Substitutions in an antibody Fv against a bacterial four-helix bundle protein

The surface covered by the binder lay mainly along the C-terminal helix of a bacterial four-helix bundle protein and spread onto the neighbouring helices, mixing hydrophobic patches with charged side chains. All structures and binding changes described here were computed by a model, and none was measured.

Target sequence: MDADEFKNRTRTFAIRVIRLVEALPKNQTAKVIGNQLLRCGTSVGANYRASCRAKSPADFIAKMAIVEEECDESIYWMELIAEAGLMNEKRLTDLKNEANEILSMVVASIKTARSRK

Starting Fv: VH: EVQLVESGGGLVQPGRSLRLSCTASGFLFSFFGMSWVRQAPGKGLEWVAEITGFMGLTHTEYAESVKGRFTISRDDSKSIVYLQMNSLRTEDTALYYCTRNMYTIVRRLRRTNQALDVWGKGTTVTVSS VL: DIQMTQSPSSVSASVGDRVTITCRASQSTGSPANWYQQKPGKAPKLLIYADSNLQSGVPSRFSGSGSGTDFTLTISSLQPEDFASYFCQQDYDGILTFGGGTKVEME

Structure prediction before any mutation:
């Protein structure tokens, strides 16, 4: 139920990252940063799906820690894109806000899972 | 269109109980931590309790001033967070806000940060004889 | 266990003034601070999270910083809508703690 909604939300996030990277300028800096953002932004949903198949609470926490890292890294690359002037900050703001909400939900889930030890 | 609407406040005598409700809408409620924060008349803000949840599991934290007397809980199917307040004291008199927790990563500090990014309008609890 | 001491408790200022509010943690936690604005009769509103990040929709005249136990909120050029109370907050060891507040009022 809620897991399916989060899978959909992270999938939609991945598609938005793909579209954002496709809109980057055709220069070396944008290519390097864009490749990093593309990898981590699309991995958020993929690793969340892996956490849904976790075999234990410890396994779930380990897999969700990867989701957290990939989501946080996505925010970092978007910040660099803005600071380097590679894309309009307005276009990045909405996607960064979405990434921050996803990250907050992942952190809260890990906090809950750890407290049940 | 994220909204938090509190209810259940009122006037009660010391030693009695009251249950506050907070109805949430516009976000994936079950994935967010929620808190209660109170503000006594003319005073500052005091965090009261937090609840997080995941797949039917919950984690709670309480301020020392309410531990053992207050219980925070949630019903994810209804998108409601509750605060059960037992053994009420006059110092519990306050405007009680429902809040949503926002977690962020602070890379420089290698630490999570917890802020309260959405607030309801509050519901008033008065404990008086 | 963390106390957040906020100063000044009030400040009188005029439109256009630079206003700085400070908050001090009773011990070094390594945690950042968050800042809230509250207008009379209204709920608090998150302004700045994790020391220096502006919440969506917050004007750039607001800025924040933190180092060790000392945290600051700065309003670079006070506007009429900025007369309000401001609160710092930190989370440490599962507990959220607010400062006592600073009232910014018209001179």
């Amino acid at each position: 139920m809620d897991a399916d909604e989060f899978k959909n939300r992270t999938r939609t996030f991945a598609i938005r990252v793909i579209r954002l990277v496709e809109a980057l300028p055709k220069n070396q800096t944008a290519k390097v940063i864009g490749n990093q953002l593309l990898r981590c932004g699309t991995s958020v949903g993929a690793n969340y799906r892996a956490s849904c198949r976790a075999k234990s609470p410890a396994d779930f926490i380990a897999k969700m820690a990867i989701v957290e890292e990939e989501c946080d890294e996505s925010i970092y690359w978007m910040e660099l894109i803005a600071e380097a002037g590679l894309m309009n900050e307005k276009r990045l703001t909405d996607l960064k806000n979405e990434a921050n909400e996803i990250l907050s939900m992942v952190v809260a889930s890990i906090k809950t899972a750890r407290s049940r030890k | 269109e994220v909204q938090l609407v509190e209810s259940g406040g009122g006037l009660v005598q010391p030693g009695r109980s009251l249950r506050l409700s907070c109805t949430a809408s516009g976000f994936l409620f079950s994935f967010f931590g929620m808190s209660w924060v109170r503000q006594a008349p003319g005073k500052g803000l005091e965090w009261v309790a937090e609840i997080t949840g995941f797949m039917g599991l919950t984690h709670t934290e309480y301020a020392e001033s309410v531990k053992g007397r207050f219980t925070i809980s949630r019903d994810d199917s209804k998108s409601i967070v509750y605060l059960q307040m037992n053994s009420l004291r006059t110092e519990d008199t306050a405007l009680y806000y429902c809040t949503r927790n926002m977690y962020t990563i602070v890379r420089r500090l290698r630490r999570t940060n917890q802020a309260l990014d959405v607030w309801g309008k509050g519901t008033t609890v008065t404990v008086s004889s | 266990d963390i106390q957040m001491t906020q100063s000044p408790s009030s400040v009188s200022a005029s439109v256009g003034d630079r206003v700085t509010i400070t908050c001090r943690a009773s011990q070094s936690t390594g945690s950042p601070a968050n800042w809230y604005q509250q207008k009379p009769g209204k709920a608090p509103k998150l302004l700045i999270y994790a020391d220096s990040n502006l919440q969506s929709g917050v004007p750039s005249r607001f800025s924040g910083s933190g180092s060790g136990t000392d945290f600051t909120l700065t309003i670079s050029s006070l506007q009429p809508e900025d007369f309000a109370s401001y609160f710092c907050q930190q989370d440490y060891d599962g507990i959220l703690t607010f400062g006592g507040g600073t009232k910014v009022e018209m001179e």

HC and LC mark the binder's heavy and light chains, each numbered sequentially rather than by an antibody scheme. Residues without a chain label belong to the target. Each candidate was built on, and compared with, the incumbent, the best design up to that point.

The first candidate had glutamate in place of HC Arg100, a CDR-H3 residue that formed a salt bridge with Glu101. With this substitution, predicted affinity fell sharply. The glutamate found no lasting partner, and HC Tyr103 lost its hold on Lys111, although HC Phe27 picked up Arg9. Turning an attractive charge pair into a repulsive one was the likely cost, and the starting design remained the incumbent.

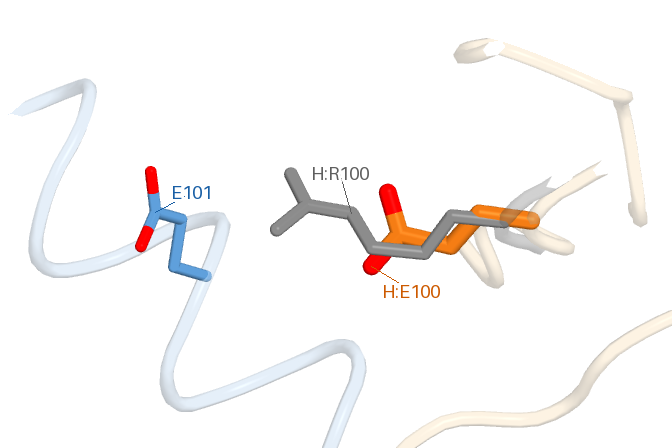
Glutamate in place of HC Arg100 near Glu101, with the old side chain gray, the new one orange and target residues blue. Throughout, dashed lines are the polar contacts of just the one model drawn; the text goes by what most predictions agree on, which may be fewer bonds.

Next came threonine in place of HC Gly53, in CDR-H2, whose backbone hydrogen-bonded to Thr112. On evaluation, this candidate was predicted to bind more weakly than the incumbent. The threonine only grazed Thr112, and the hydrogen bond from HC Tyr103 to Lys111 also disappeared. A branched side chain probably hindered the close backbone approach that glycine allowed.

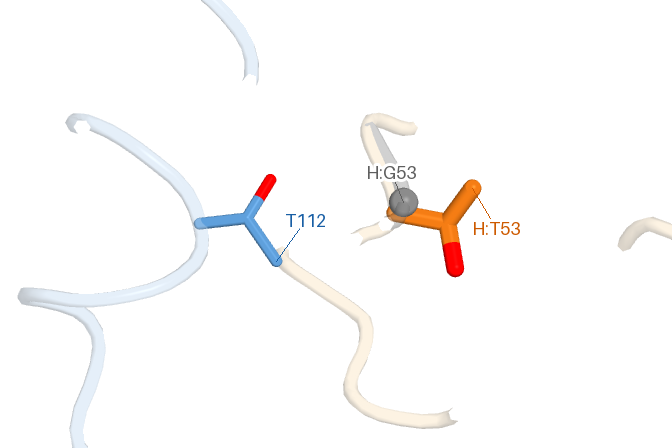
Threonine in place of HC Gly53, shown with Thr112.

In CDR-H1, valine was put in place of HC Leu28, which rested against Glu5 and Met105. Introduced into this binder, it was a large setback for modelled binding. Valine lost both contacts and merely brushed Arg9, while HC Phe31 gained Met1. Though still hydrophobic, it seemed too short to reach the patch that leucine covered.

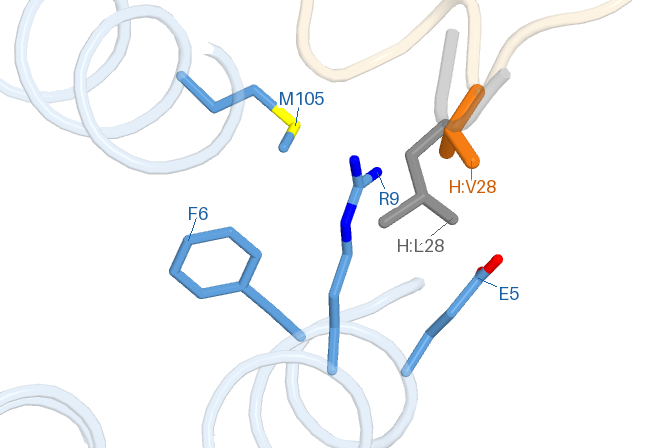
Valine in place of HC Leu28, with Glu5, Phe6, Arg9 and Met105.

Aspartate was then tried in place of HC Met102, a CDR-H3 residue in only glancing contact with Ser104. Relative to the incumbent, this made a far poorer predicted binder. The model could not place the Fv with confidence, so no new contacts could be read. A negative charge close to Glu101 may have been unfavourable, but that was conjecture.

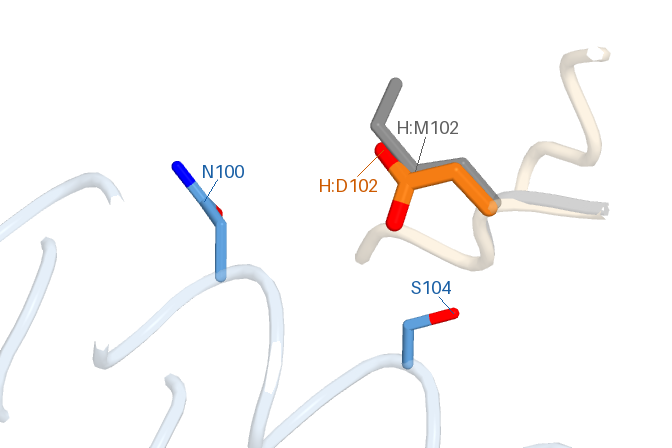
Aspartate in place of HC Met102, overlaid on the earlier design's pose, with Asn100 and Ser104.

Further along CDR-H3, phenylalanine went in place of HC Ile105, which nestled against Glu68, Asp72 and Leu103. Once it was introduced, binding was expected to weaken greatly. No reliable binding geometry emerged. Isoleucine sat where two helices ran side by side, and a rigid ring may not have fitted there.

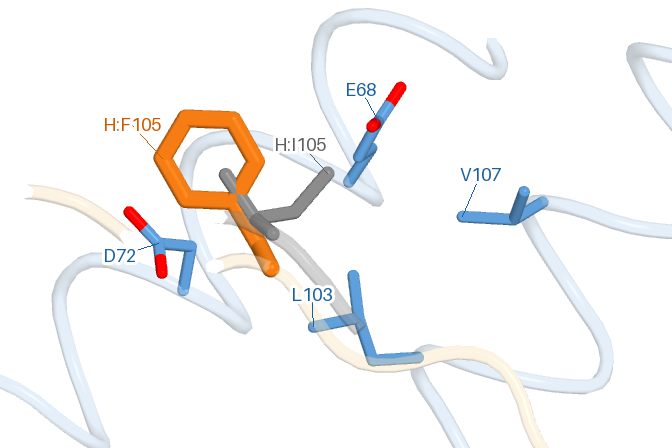
Phenylalanine in place of HC Ile105, with Glu68, Asp72, Leu103 and Val107.

The following candidate carried tryptophan in place of HC Glu50, the CDR-H2 salt-bridge partner of Lys111. By the model's estimate, this rendered the Fv much less potent at binding than the incumbent. Its position on the target was uncertain. Tryptophan could not supply the negative charge, and its bulk probably crowded the neighbouring loops.

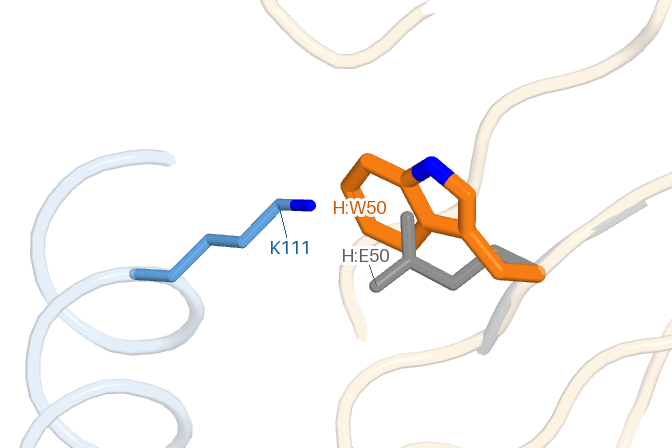
Tryptophan in place of HC Glu50, superposed on the earlier design's pose, with Lys111.

Still on the starting design, phenylalanine was put in place of HC Met102, which only skimmed Ser104. With this substitution, predicted affinity increased. The ring lay against both Asn100 and Ser104, suggesting that it filled space the flexible methionine had used poorly. HC Tyr103 lost its hydrogen bond to Lys111, so that bond appeared dispensable. This candidate became the incumbent, and HC Phe102 was carried forward.

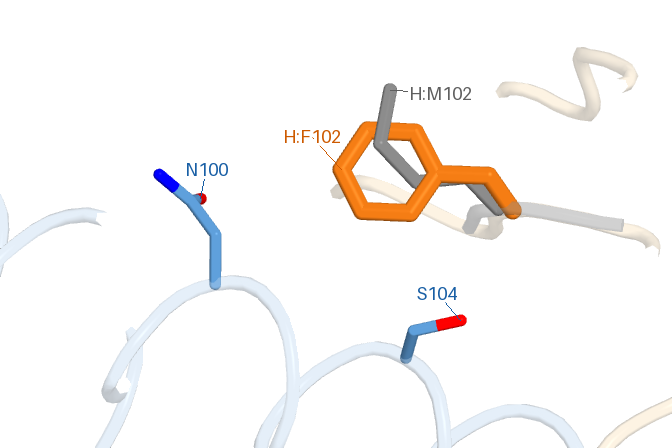
Phenylalanine in place of HC Met102, with Asn100 and Ser104.

Phenylalanine was next tried in place of HC Leu28, the residue lying against Glu5 and Met105. When evaluated, this candidate had weaker computed binding than the incumbent. The ring kept both contacts and added Met1, Phe6 and Arg9, and HC Phe31 also reached Met1, but HC Ser30 lost its hydrogen bond to Asp2. Accommodating the larger group may have strained CDR-H1. Leucine stayed.

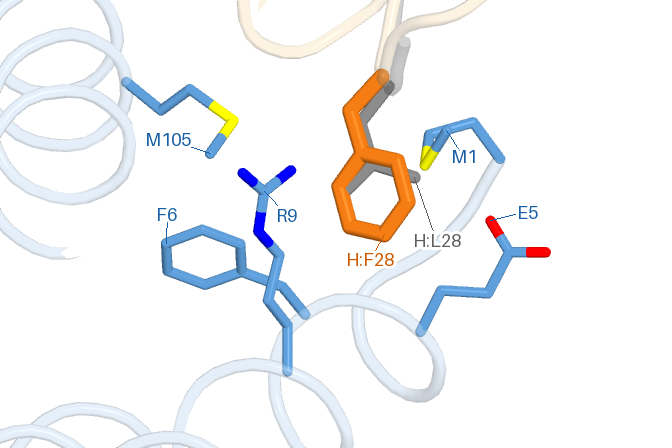
Phenylalanine in place of HC Leu28, with Met1, Glu5, Phe6, Arg9 and Met105.

In the same loop, lysine went in place of HC Phe31, whose ring contacted Asp2, Phe6 and Met105. In this binder, the substitution was a setback for predicted binding. Lysine still lay along Phe6 and Met105 and made a hydrogen bond to Tyr48, while HC Leu28 gained Phe6, but its own contact with Asp2 was gone. The new bond probably did not repay the cost of bringing a charge onto a hydrophobic patch.

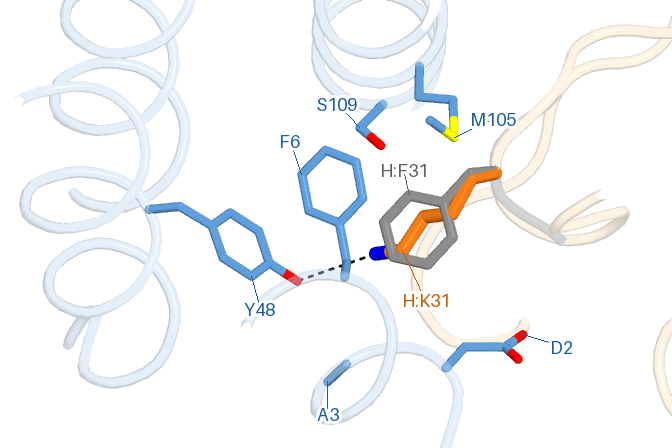
Lysine in place of HC Phe31, with Asp2, Phe6, Tyr48 and Met105 among the target residues drawn.

In CDR-H2, leucine was put in place of HC Phe54, which leaned on Phe60, Ser109 and Thr112. Relative to the incumbent, this made a better predicted binder. Leucine kept Phe60 and Thr112 and exchanged Ser109 for Ala113, one helical turn along. The smaller, branched side chain presumably matched this surface more closely. The new incumbent carried both HC Leu54 and HC Phe102.

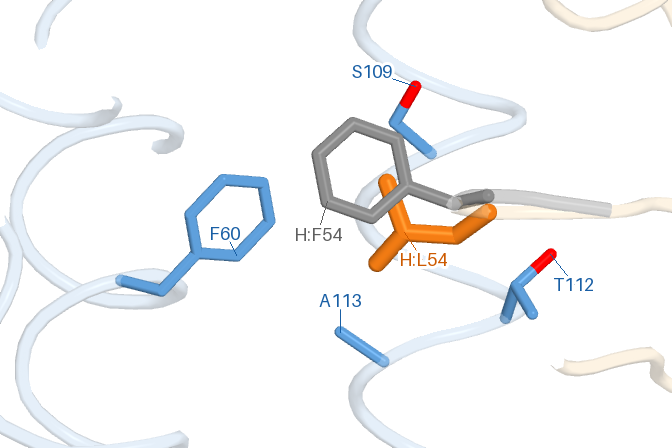
Leucine in place of HC Phe54, with Phe60, Ser109, Thr112 and Ala113.

Another candidate had isoleucine in place of LC Tyr49, a framework residue that just reached Asn100. With it introduced, binding was expected to stay about the same. Isoleucine made no persistent target contact, while HC Phe102 gained Glu101 and HC Tyr103 recovered its hydrogen bond to Lys111. The position seemed peripheral, and the substitution was not kept.

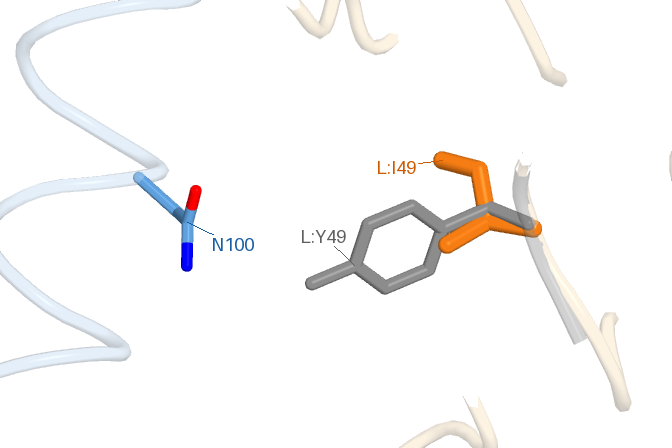
Isoleucine in place of LC Tyr49, with Asn100.

Lysine in place of HC Phe31 was then tried with HC Leu54 present, again removing the ring that met Asp2, Phe6 and Met105. In the prediction, this left the Fv far less potent at binding than the incumbent. This time the complex could not be modelled reliably. The direction agreed with the earlier result, but there were no contacts to explain the larger loss.

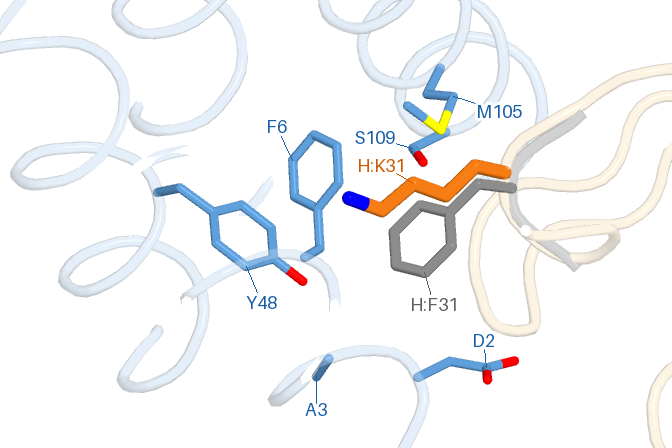
Lysine in place of HC Phe31, overlaid on the earlier design's pose, with target residues including Asp2, Phe6, Tyr48 and Met105.

Phenylalanine in place of HC Leu28 was also tried on this incumbent, where the leucine touched Glu5, Phe6 and Met105. With the substitution, predicted affinity decreased. The ring retained those partners and added Arg9, so the contacts alone did not explain the drop. Taken with the valine result, it suggested a site suited to leucine's size and shape.

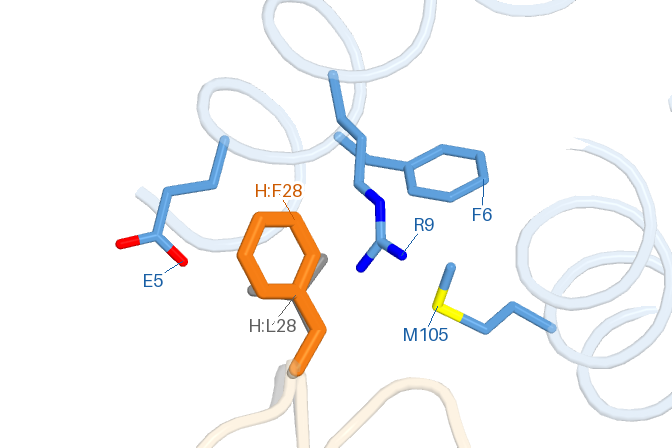
Phenylalanine in place of HC Leu28, with Glu5, Phe6, Arg9 and Met105.

Aspartate then went in place of HC Gly33, a CDR-H1 residue in faint contact with Ala108. On evaluation, the candidate was predicted to bind far more weakly than the incumbent. The model found no convincing arrangement for the complex. Glycine so near the helix probably left little room for a side chain, particularly a carboxylate needing solvation.

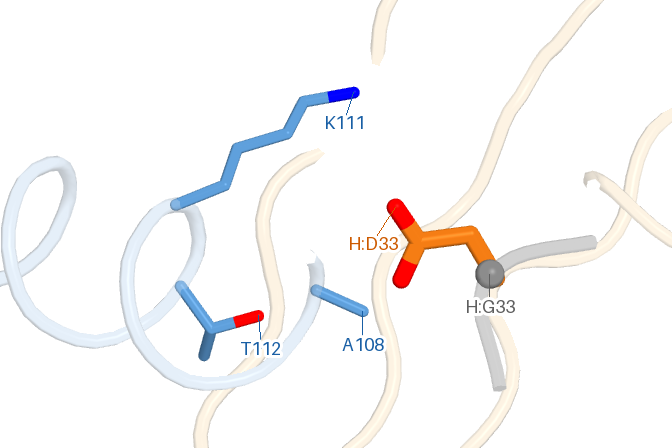
Aspartate in place of HC Gly33, with Ala108, Lys111 and Thr112.

Tryptophan was put in place of HC Leu54, which sat against Phe60, Thr112 and Ala113. Introduced here, it was a setback for computed binding. The indole kept those contacts and reached Pro57, but HC Phe32 came away from Glu101, and HC Thr58 lost a backbone hydrogen bond to Arg116. The extra bulk may have shifted the Fv at the expense of contacts elsewhere.

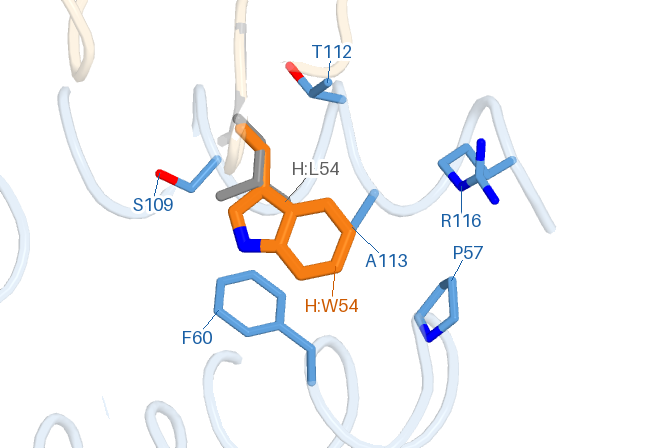
Tryptophan in place of HC Leu54, with Pro57, Phe60, Ser109, Thr112, Ala113 and Arg116.

The best design overall therefore had phenylalanine in place of HC Met102 and leucine in place of HC Phe54. It was predicted to bind far better than the starting Fv, and its interface was modelled with confidence.

Final Fv: VH: EVQLVESGGGLVQPGRSLRLSCTASGFLFSFFGMSWVRQAPGKGLEWVAEITGLMGLTHTEYAESVKGRFTISRDDSKSIVYLQMNSLRTEDTALYYCTRNFYTIVRRLRRTNQALDVWGKGTTVTVSS VL: DIQMTQSPSSVSASVGDRVTITCRASQSTGSPANWYQQKPGKAPKLLIYADSNLQSGVPSRFSGSGSGTDFTLTISSLQPEDFASYFCQQDYDGILTFGGGTKVEME

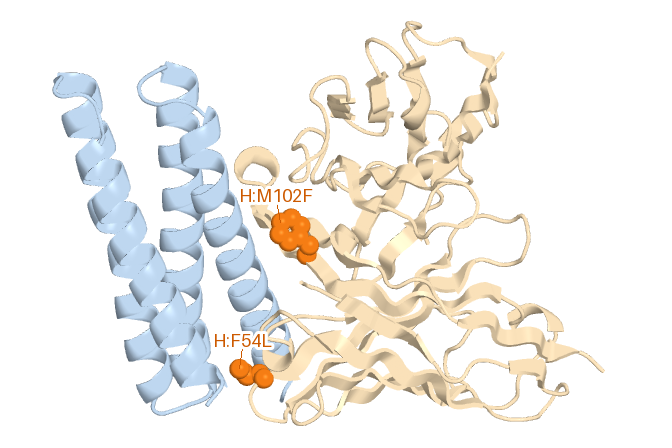
The whole final complex, with the target pale blue, the binder pale orange and the substituted side chains, HC Leu54 and HC Phe102, as orange spheres.

Taken together, the predictions favoured a heavy-chain interface with hydrophobic side chains of well-matched size: HC Leu28 and HC Phe31 over Phe6 and Met105, HC Leu54 against Phe60 and Ala113, HC Phe102 across Asn100 and Ser104, and HC Ile105 beside Leu103. They also favoured complementary charges, with HC Arg100 facing Glu101 and HC Glu50 facing Lys111, and the lack of a side chain at HC Gly33 and HC Gly53. HC Tyr103 lay along the C-terminal helix and HC Arg107 formed salt bridges with Asp72 and Glu79, though neither was varied. The substitutions to avoid, by these predictions, were those that broke the tested salt bridges, filled the glycine positions, put lysine at HC 31 or aspartate at HC 102, shortened HC Leu28, or placed aromatic rings at HC 28, 54 or 105, even where a larger ring touched more of the target.